Biochemist: The target is an XkdN-like protein: MSSLQEILNLNVVDNITHYVEISNRLKDKNGDNLKFKIRPISFEELNRLKRKSTFIDKNGQAIIDEGKLNTLCIIESTLEPSFKDIKSMEKLNTNTPEQYLNKVLLAGEIERLIKEILIISGFMESIDELVCDIKN

The starting design is a 79-residue minibinder: SRPLTKIEINKLSFYAAQGMSPRAKAIRETNPEIREAFSELVRISFAIDDDPDEDDEELNEKFKKAFKRYIDLIEEAEQ

Predicted complex (target, then binder):
Amino acid sequence: MSSLQEILNLNVVDNITHYVEISNRLKDKNGDNLKFKIRPISFEELNRLKRKSTFIDKNGQAIIDEGKLNTLCIIESTLEPSFKDIKSMEKLNTNTPEQYLNKVLLAGEIERLIKEILIISGFMESIDELVCDIKN
Amino acid sequence: SRPLTKIEINKLSFYAAQGMSPRAKAIRETNPEIREAFSELVRISFAIDDDPDEDDEELNEKFKKAFKRYIDLIEEAEQ
Repeated sequence: MSSLQEILNLNVVDNITHYVEISNRLKDKNGDNLKFKIRPISFEELNRLKRKSTFIDKNGQAIIDEGKLNTLCIIESTLEPSFKDIKSMEKLNTNTPEQYLNKVLLAGEIERLIKEILIISGFMESIDELVCDIKN
Repeated sequence: SRPLTKIEINKLSFYAAQGMSPRAKAIRETNPEIREAFSELVRISFAIDDDPDEDDEELNEKFKKAFKRYIDLIEEAEQ
């Protein structure tokens, strides 16, 4: 087995997680900033969430609920804390992960979290080059 | 320009929907021509996803044209 093959085997995507800090107000038990454990989201998963967040009306107009899309991305990519936890949602009297997320995070914290998810997922790589290629 | 891979199409579709500036997204919400351009792009993206032929050149070209039209409209409106 080549050394390149060994490197690839040790770096499988399923084992890649990151810890990020997106809030100075949320503290853990020790008083340190809460660390959110996130994973990369694949472009296949992202496309599926885009379809779930899109309605095509009777006139053929596509309407994307961008807030829902961001919320679904965060919910799928955040491993700890979980925004899918039923007990937590019930405790705050919320019926959806989106409602729960909006009660526990400030808008700026949500924006930072989705940005960190996109960065670790490789979204920012080559996008400017692709856009430039199409425009030319 | 060259044919886009399905991964590249998904990147560009997400960029069009979520990756643009807050100002660009606000312009899209209030500009009917841009909303229609965006809707056409989304419809083509769904058609590509549903097409078993991953090398469908016609849909690939339609996507590139629709994406370029959308970006051009956004950029003009931002000026």

How does it sit?

Structural biologist: Every structure and binding change here is computed, and none is confirmed by measurement. Binder helix 1 lies against target F43, L46, L69 and L130. Helix 3 runs past target K50, R51 and A62, while helix 4 meets target I134 and K135. Each round is compared with the reference, the best design so far.

Biochemist: Does L12F with S39L outperform the starting design?

Structural biologist: No, it is predicted to underperform badly. Binder L12 originally touches target L130 and I134, and binder S39 hydrogen-bonds to the target's A62 backbone. The variant cannot be placed reliably, so crowding by larger side chains is only a guess.

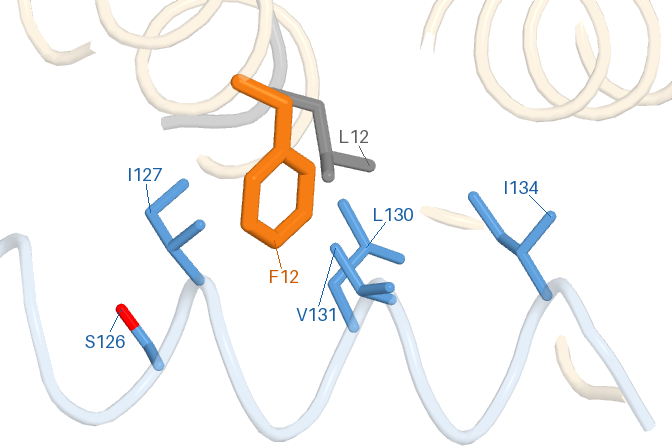
L12F near target L130, V131 and I134, with the old side chain gray, the new one orange and target residues blue. The close-ups each come from a single predicted structure, whose polar contacts are dashed; the discussion ignores those that don't recur across predictions.

Biochemist: Do E29D and S39M cost us any binding?

Structural biologist: Yes, predicted binding falls. Binder E29 starts near target E66, and aspartate keeps that like charge. Again no dependable bound structure emerges. Both rounds remove the binder's S39 hydroxyl, suggesting its hydrogen bond matters, though neither isolates it.

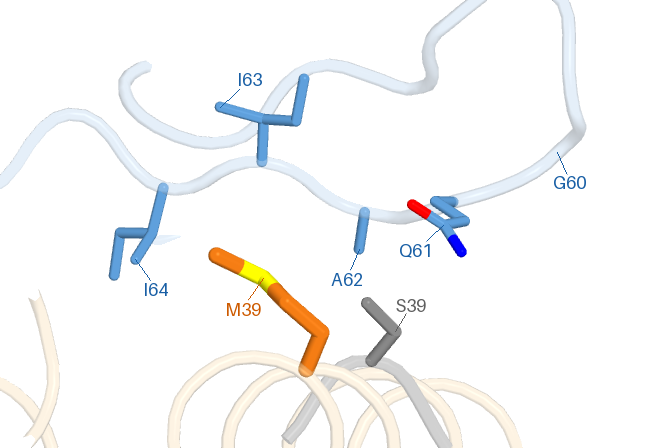
S39M near target Q61 and A62.

Biochemist: With I7T, N10D and Q18M, would you call the binder stronger or weaker?

Structural biologist: Much stronger in the prediction, making this the reference. Binder M18 gives up a hydrogen bond to target N70 and rests against E66 and L69. Binder D10 keeps its neighbours and adds a backbone hydrogen bond with target N47, while position 7 loses a marginal contact. Methionine may suit the hydrophobic surface around target L69, but the mutations share the credit.

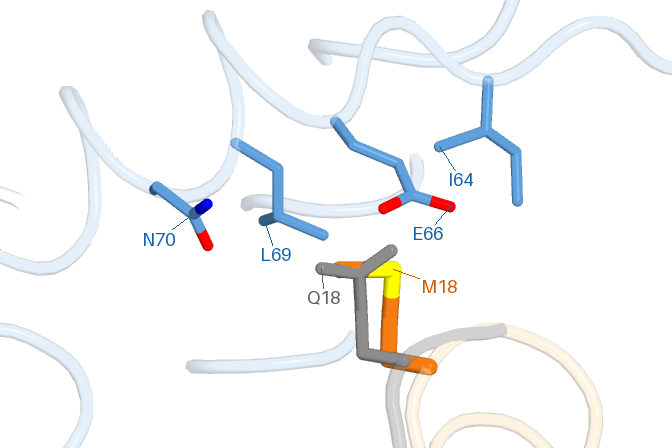
Q18M near target E66, L69 and N70.

Biochemist: Is binding gained or reduced with M18Q and F46E?

Structural biologist: Reduced, by the computation. Binder Q18 recovers its bond to target N70, but binder E46 loses the ring's contacts with target T54 and I56, keeping only R51. Nonpolar contact probably matters at one or both sites.

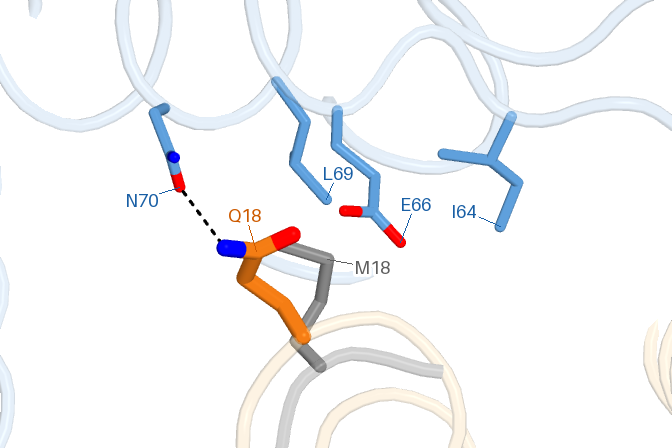
M18Q near target L69 and N70.

Biochemist: Is it correct that R35S with F46L beats the reference?

Structural biologist: No, predicted performance is on par, so neither is kept. Binder position 35 loses its hydrogen bond to target Q61, and binder L46 only grazes the surface around target R51 and T54. Neither that bond nor the aromatic ring appears essential.

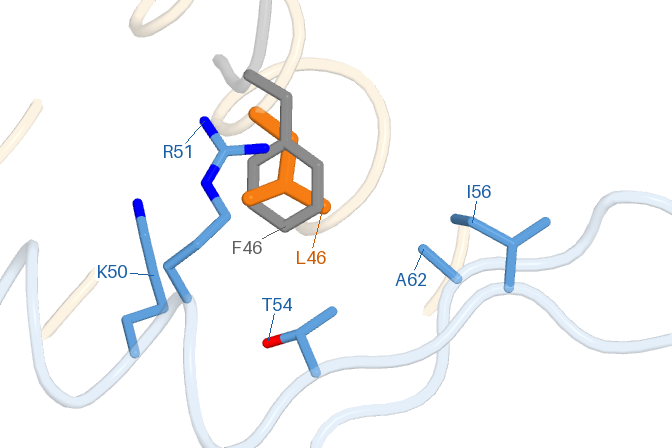
F46L near target R51, T54 and I56.

Biochemist: Is there a cost to R28E, F46N and K68F?

Structural biologist: Yes, modelled binding declines. Binder E28 brings a like charge near target E66, and binder N46 only skims the patch phenylalanine covers. Binder F68 adds contacts with target V131 and I134, apparently too little to compensate.

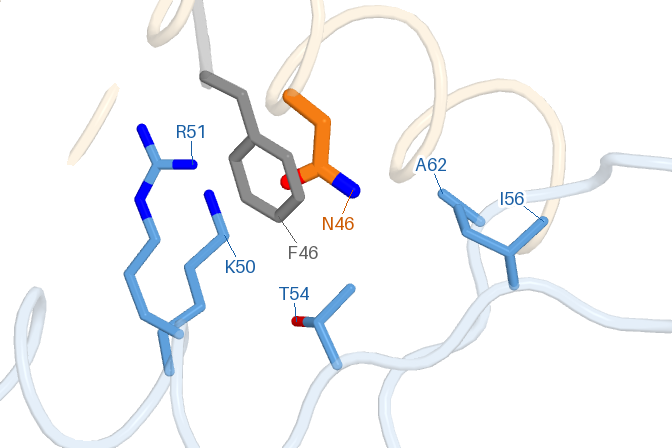
F46N near target K50, T54 and A62.

Biochemist: Would K11V and F14I make a stronger or weaker binder?

Structural biologist: Weaker, as predicted here. Binder V11 still touches target F43 and I127 but loses lysine's hydrogen bonds to S126 and the E125 backbone. Binder I14 keeps target L46 and F123 and adds F43 and N47. The missing bonds or the smaller side chain at 14 could be responsible.

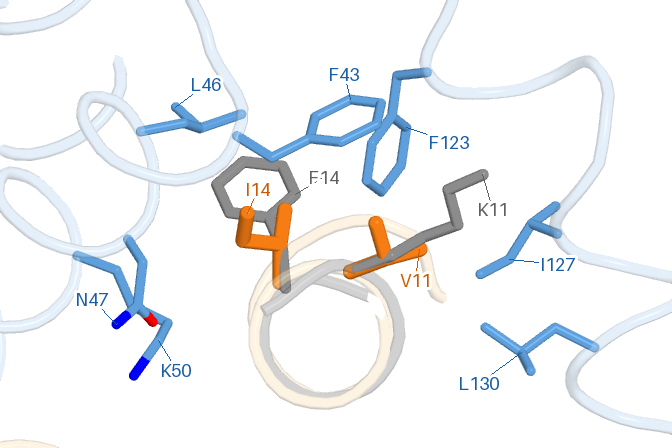
F14I and K11V near target F43, L46, F123 and I127.

Biochemist: Do R35M and I71F raise or reduce binding?

Structural biologist: Neither; predicted binding is about unchanged, and the reference stays. Binder M35 loses the hydrogen bond to target Q61, while binder F71 reaches target V131 as well as K135. These effects may be small or may cancel.

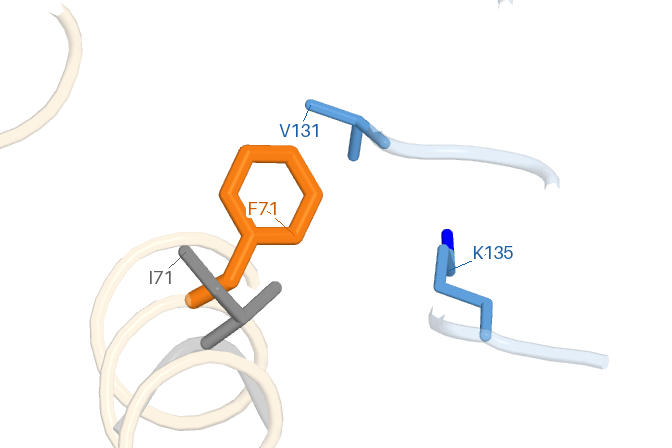
I71F near target V131 and K135.

Biochemist: Does A17I with D49E outperform the reference?

Structural biologist: Yes, it is predicted to, and both are carried forward. Binder I17 rests on target K50 and I64, which alanine hardly reaches. Binder E49 turns a faint contact with target R51 into salt bridges with K50 and R51, and touches N47. Extra reach plausibly helps at either position.

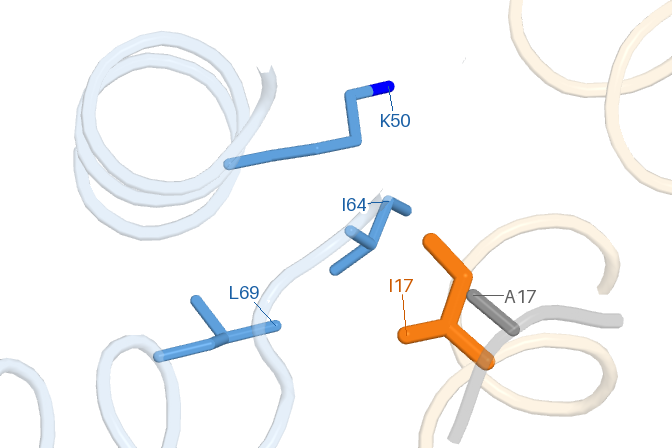
A17I near target K50 and I64.

Biochemist: Do we lose anything with E8F and E49R?

Structural biologist: Yes, computed binding drops. Binder F8 touches target L130 just as glutamate does. Binder R49 finds a salt bridge with target E44 but forfeits those with K50 and R51, a positive pair that probably prefers an acidic partner.

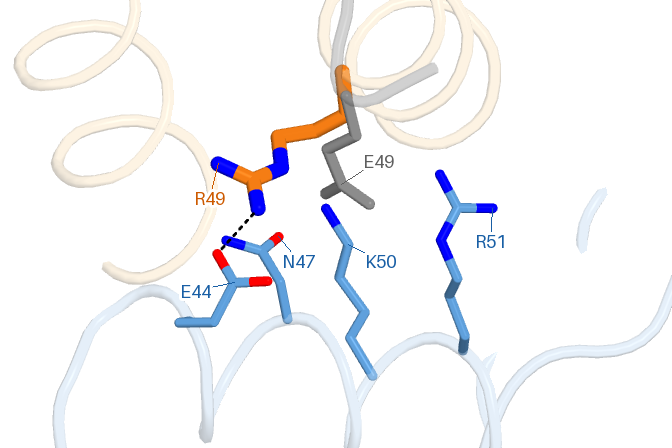
E49R near target E44, K50 and R51.

Biochemist: Stronger or weaker with T7I and Y15I?

Structural biologist: Weaker, according to the prediction. Binder position 7 only brushes target F43 either way. Binder I15 keeps target I127 and gains M124 but loses V131, as does binder L12. Tyrosine's larger ring may cover this hydrophobic stretch better.

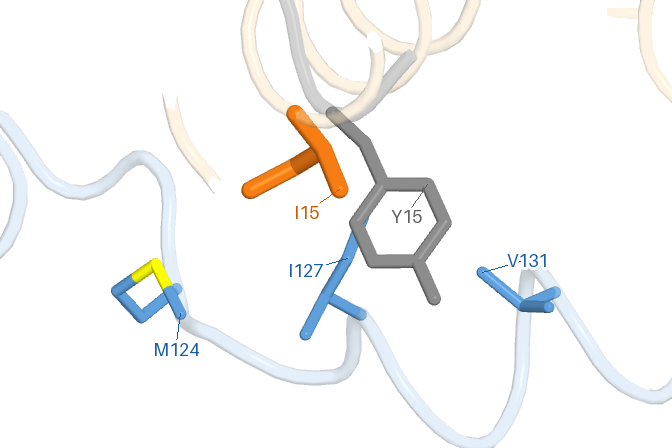
Y15I near target M124, I127 and V131.

Biochemist: Is binding gained or reduced with L41M and F46L?

Structural biologist: Gained in the model, so this becomes the reference. Binder position 41 has no lasting target contact before or after, and binder L46 meets target K50, R51 and T54 as phenylalanine does. Elsewhere, binder M18 gains target C73 but loses L118. The contacts don't clearly explain the gain, and F46L is neutral in its earlier pairing.

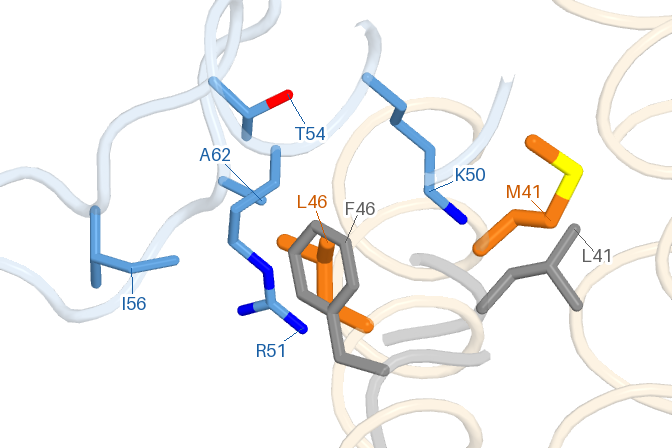
F46L and L41M, with target K50, R51 and T54.

Biochemist: Would D10A with I17M improve on the reference?

Structural biologist: No, it is predicted to fall far short. Binder A10 still touches target F43 but loses the hydrogen bond to N47, as does binder E49. Binder M17 trades target I64 for K50 and L69. Either disruption could contribute.

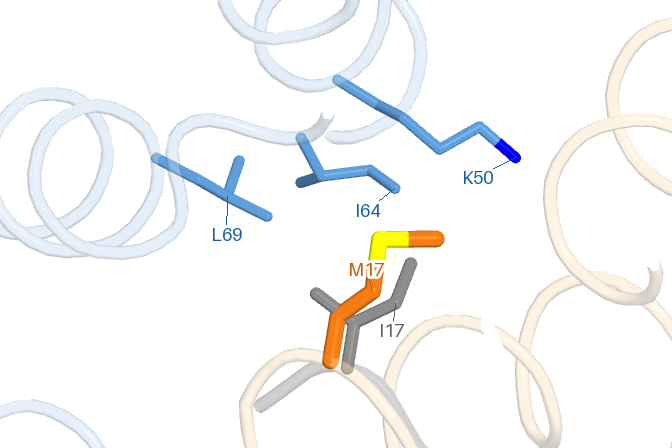
I17M near target K50, I64 and L69.

Biochemist: Do M18E and G19L cost us anything?

Structural biologist: Yes, the predicted loss is large. Binder M18 nestles among target L46, L69, C73 and I114, whereas glutamate makes only glancing contacts. Binder L19 settles against target M124. A charge in that hydrophobic pocket is a likely problem, though added bulk at 19 may also hurt.

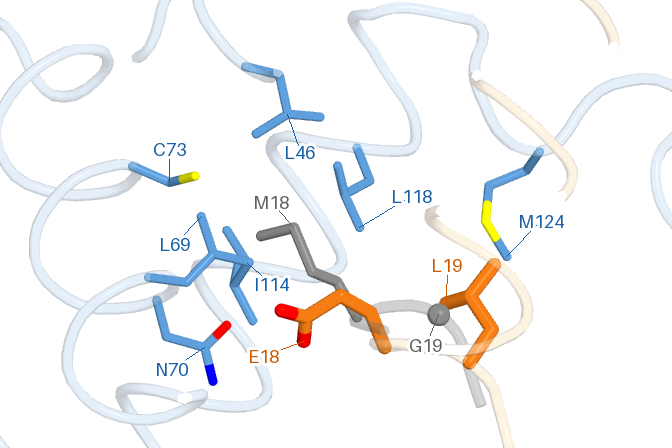
M18E and G19L near target L46, L69, C73, I114 and M124.

Biochemist: Would you call D10M with S45E stronger or weaker?

Structural biologist: Weaker, as modelled. Binder M10 touches target F43 and N47 without aspartate's hydrogen bond. Binder E45 converts a hydrogen bond with target K50 into a salt bridge, and binder E49 gains bridges too. These apparently fail to offset the losses, which include binder L46's contact with target T54.

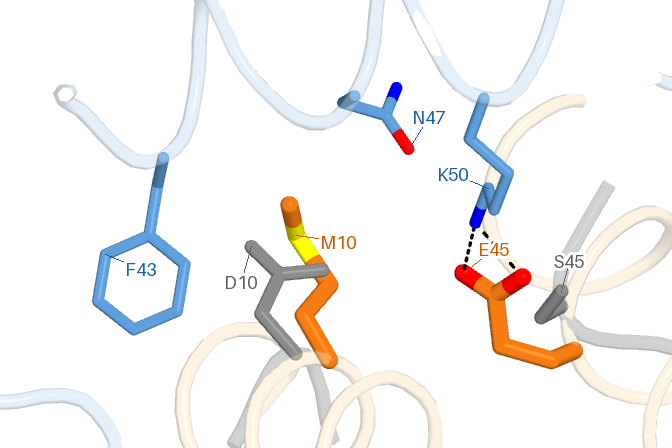
D10M and S45E near target F43, N47 and K50.

Biochemist: Does binding rise or fall with E8M and E29N?

Structural biologist: Neither; it is expected to hold, and the reference stands. Binder M8 keeps the contact with target L130, and binder N29 removes the like charge beside target E66. That repulsion may matter little.

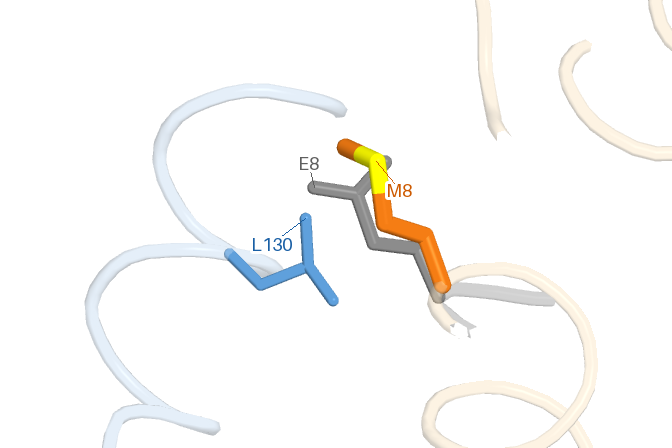
E8M near target L130.

Biochemist: Is it correct that D10K with E75Q outperforms the reference?

Structural biologist: No, predicted binding is far weaker. Binder K10 keeps target F43 but loses the bond to N47, while binder Q75 replaces a salt bridge to target K135 with a hydrogen bond. Every replacement of binder D10 loses the N47 bond and fares worse, suggesting it matters, although each comes with another mutation.

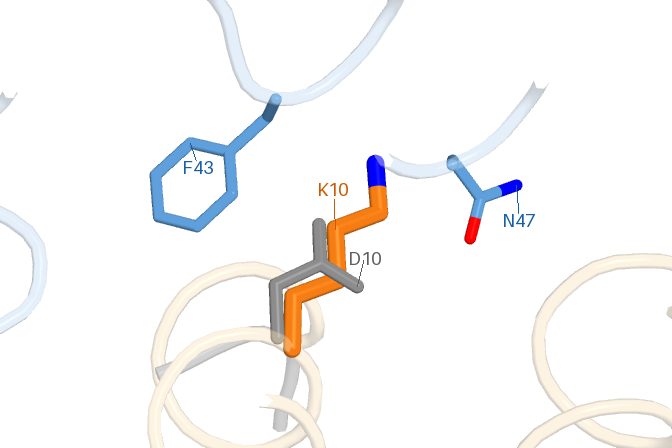
D10K near target F43 and N47.

Biochemist: Which design comes out best overall?

Structural biologist: The one from round 12, carrying I7T, N10D, A17I, Q18M, L41M, F46L and D49E. It is predicted to bind far better than the start, with a confidently modelled interface.

Its sequence is: SRPLTKTEIDKLSFYAIMGMSPRAKAIRETNPEIREAFSEMVRISLAIEDDPDEDDEELNEKFKKAFKRYIDLIEEAEQ

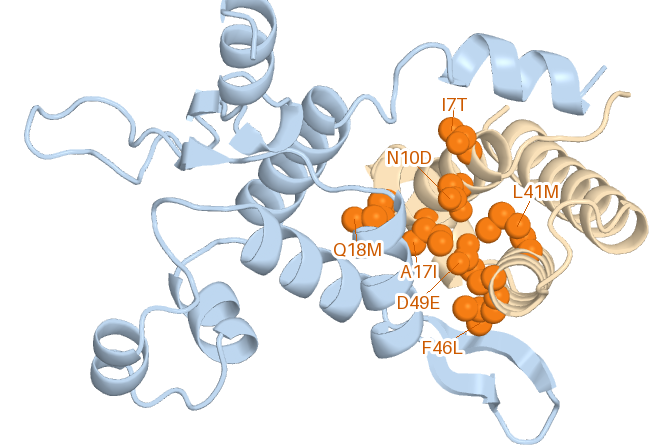
The final complex, with the target pale blue, the binder pale orange and side chains that differ from the start as orange spheres.

Biochemist: What does this target want from a binder?

Structural biologist: The mutations come in groups, so individual preferences are inferred. The predictions favor a hydrophobic face on binder helix 1: M18 in the pocket around target L69 and C73, I17 against target I64, and aromatic rings at 14 and 15. On helix 3, they favor leucine or phenylalanine at 46, beside target T54.

Around these, they favor matched polar partners: binder D10 with target N47, binder K11 and S39 with the target backbone, binder E49 near target N47, K50 and R51, and possibly binder E75 with target K135. Binder positions 8, 29 and 35 look more tolerant. The predictions argue against charge at 18, polar residues at 46, positive charge at 49, bulk at 39, and giving up the hydrogen bond at 10.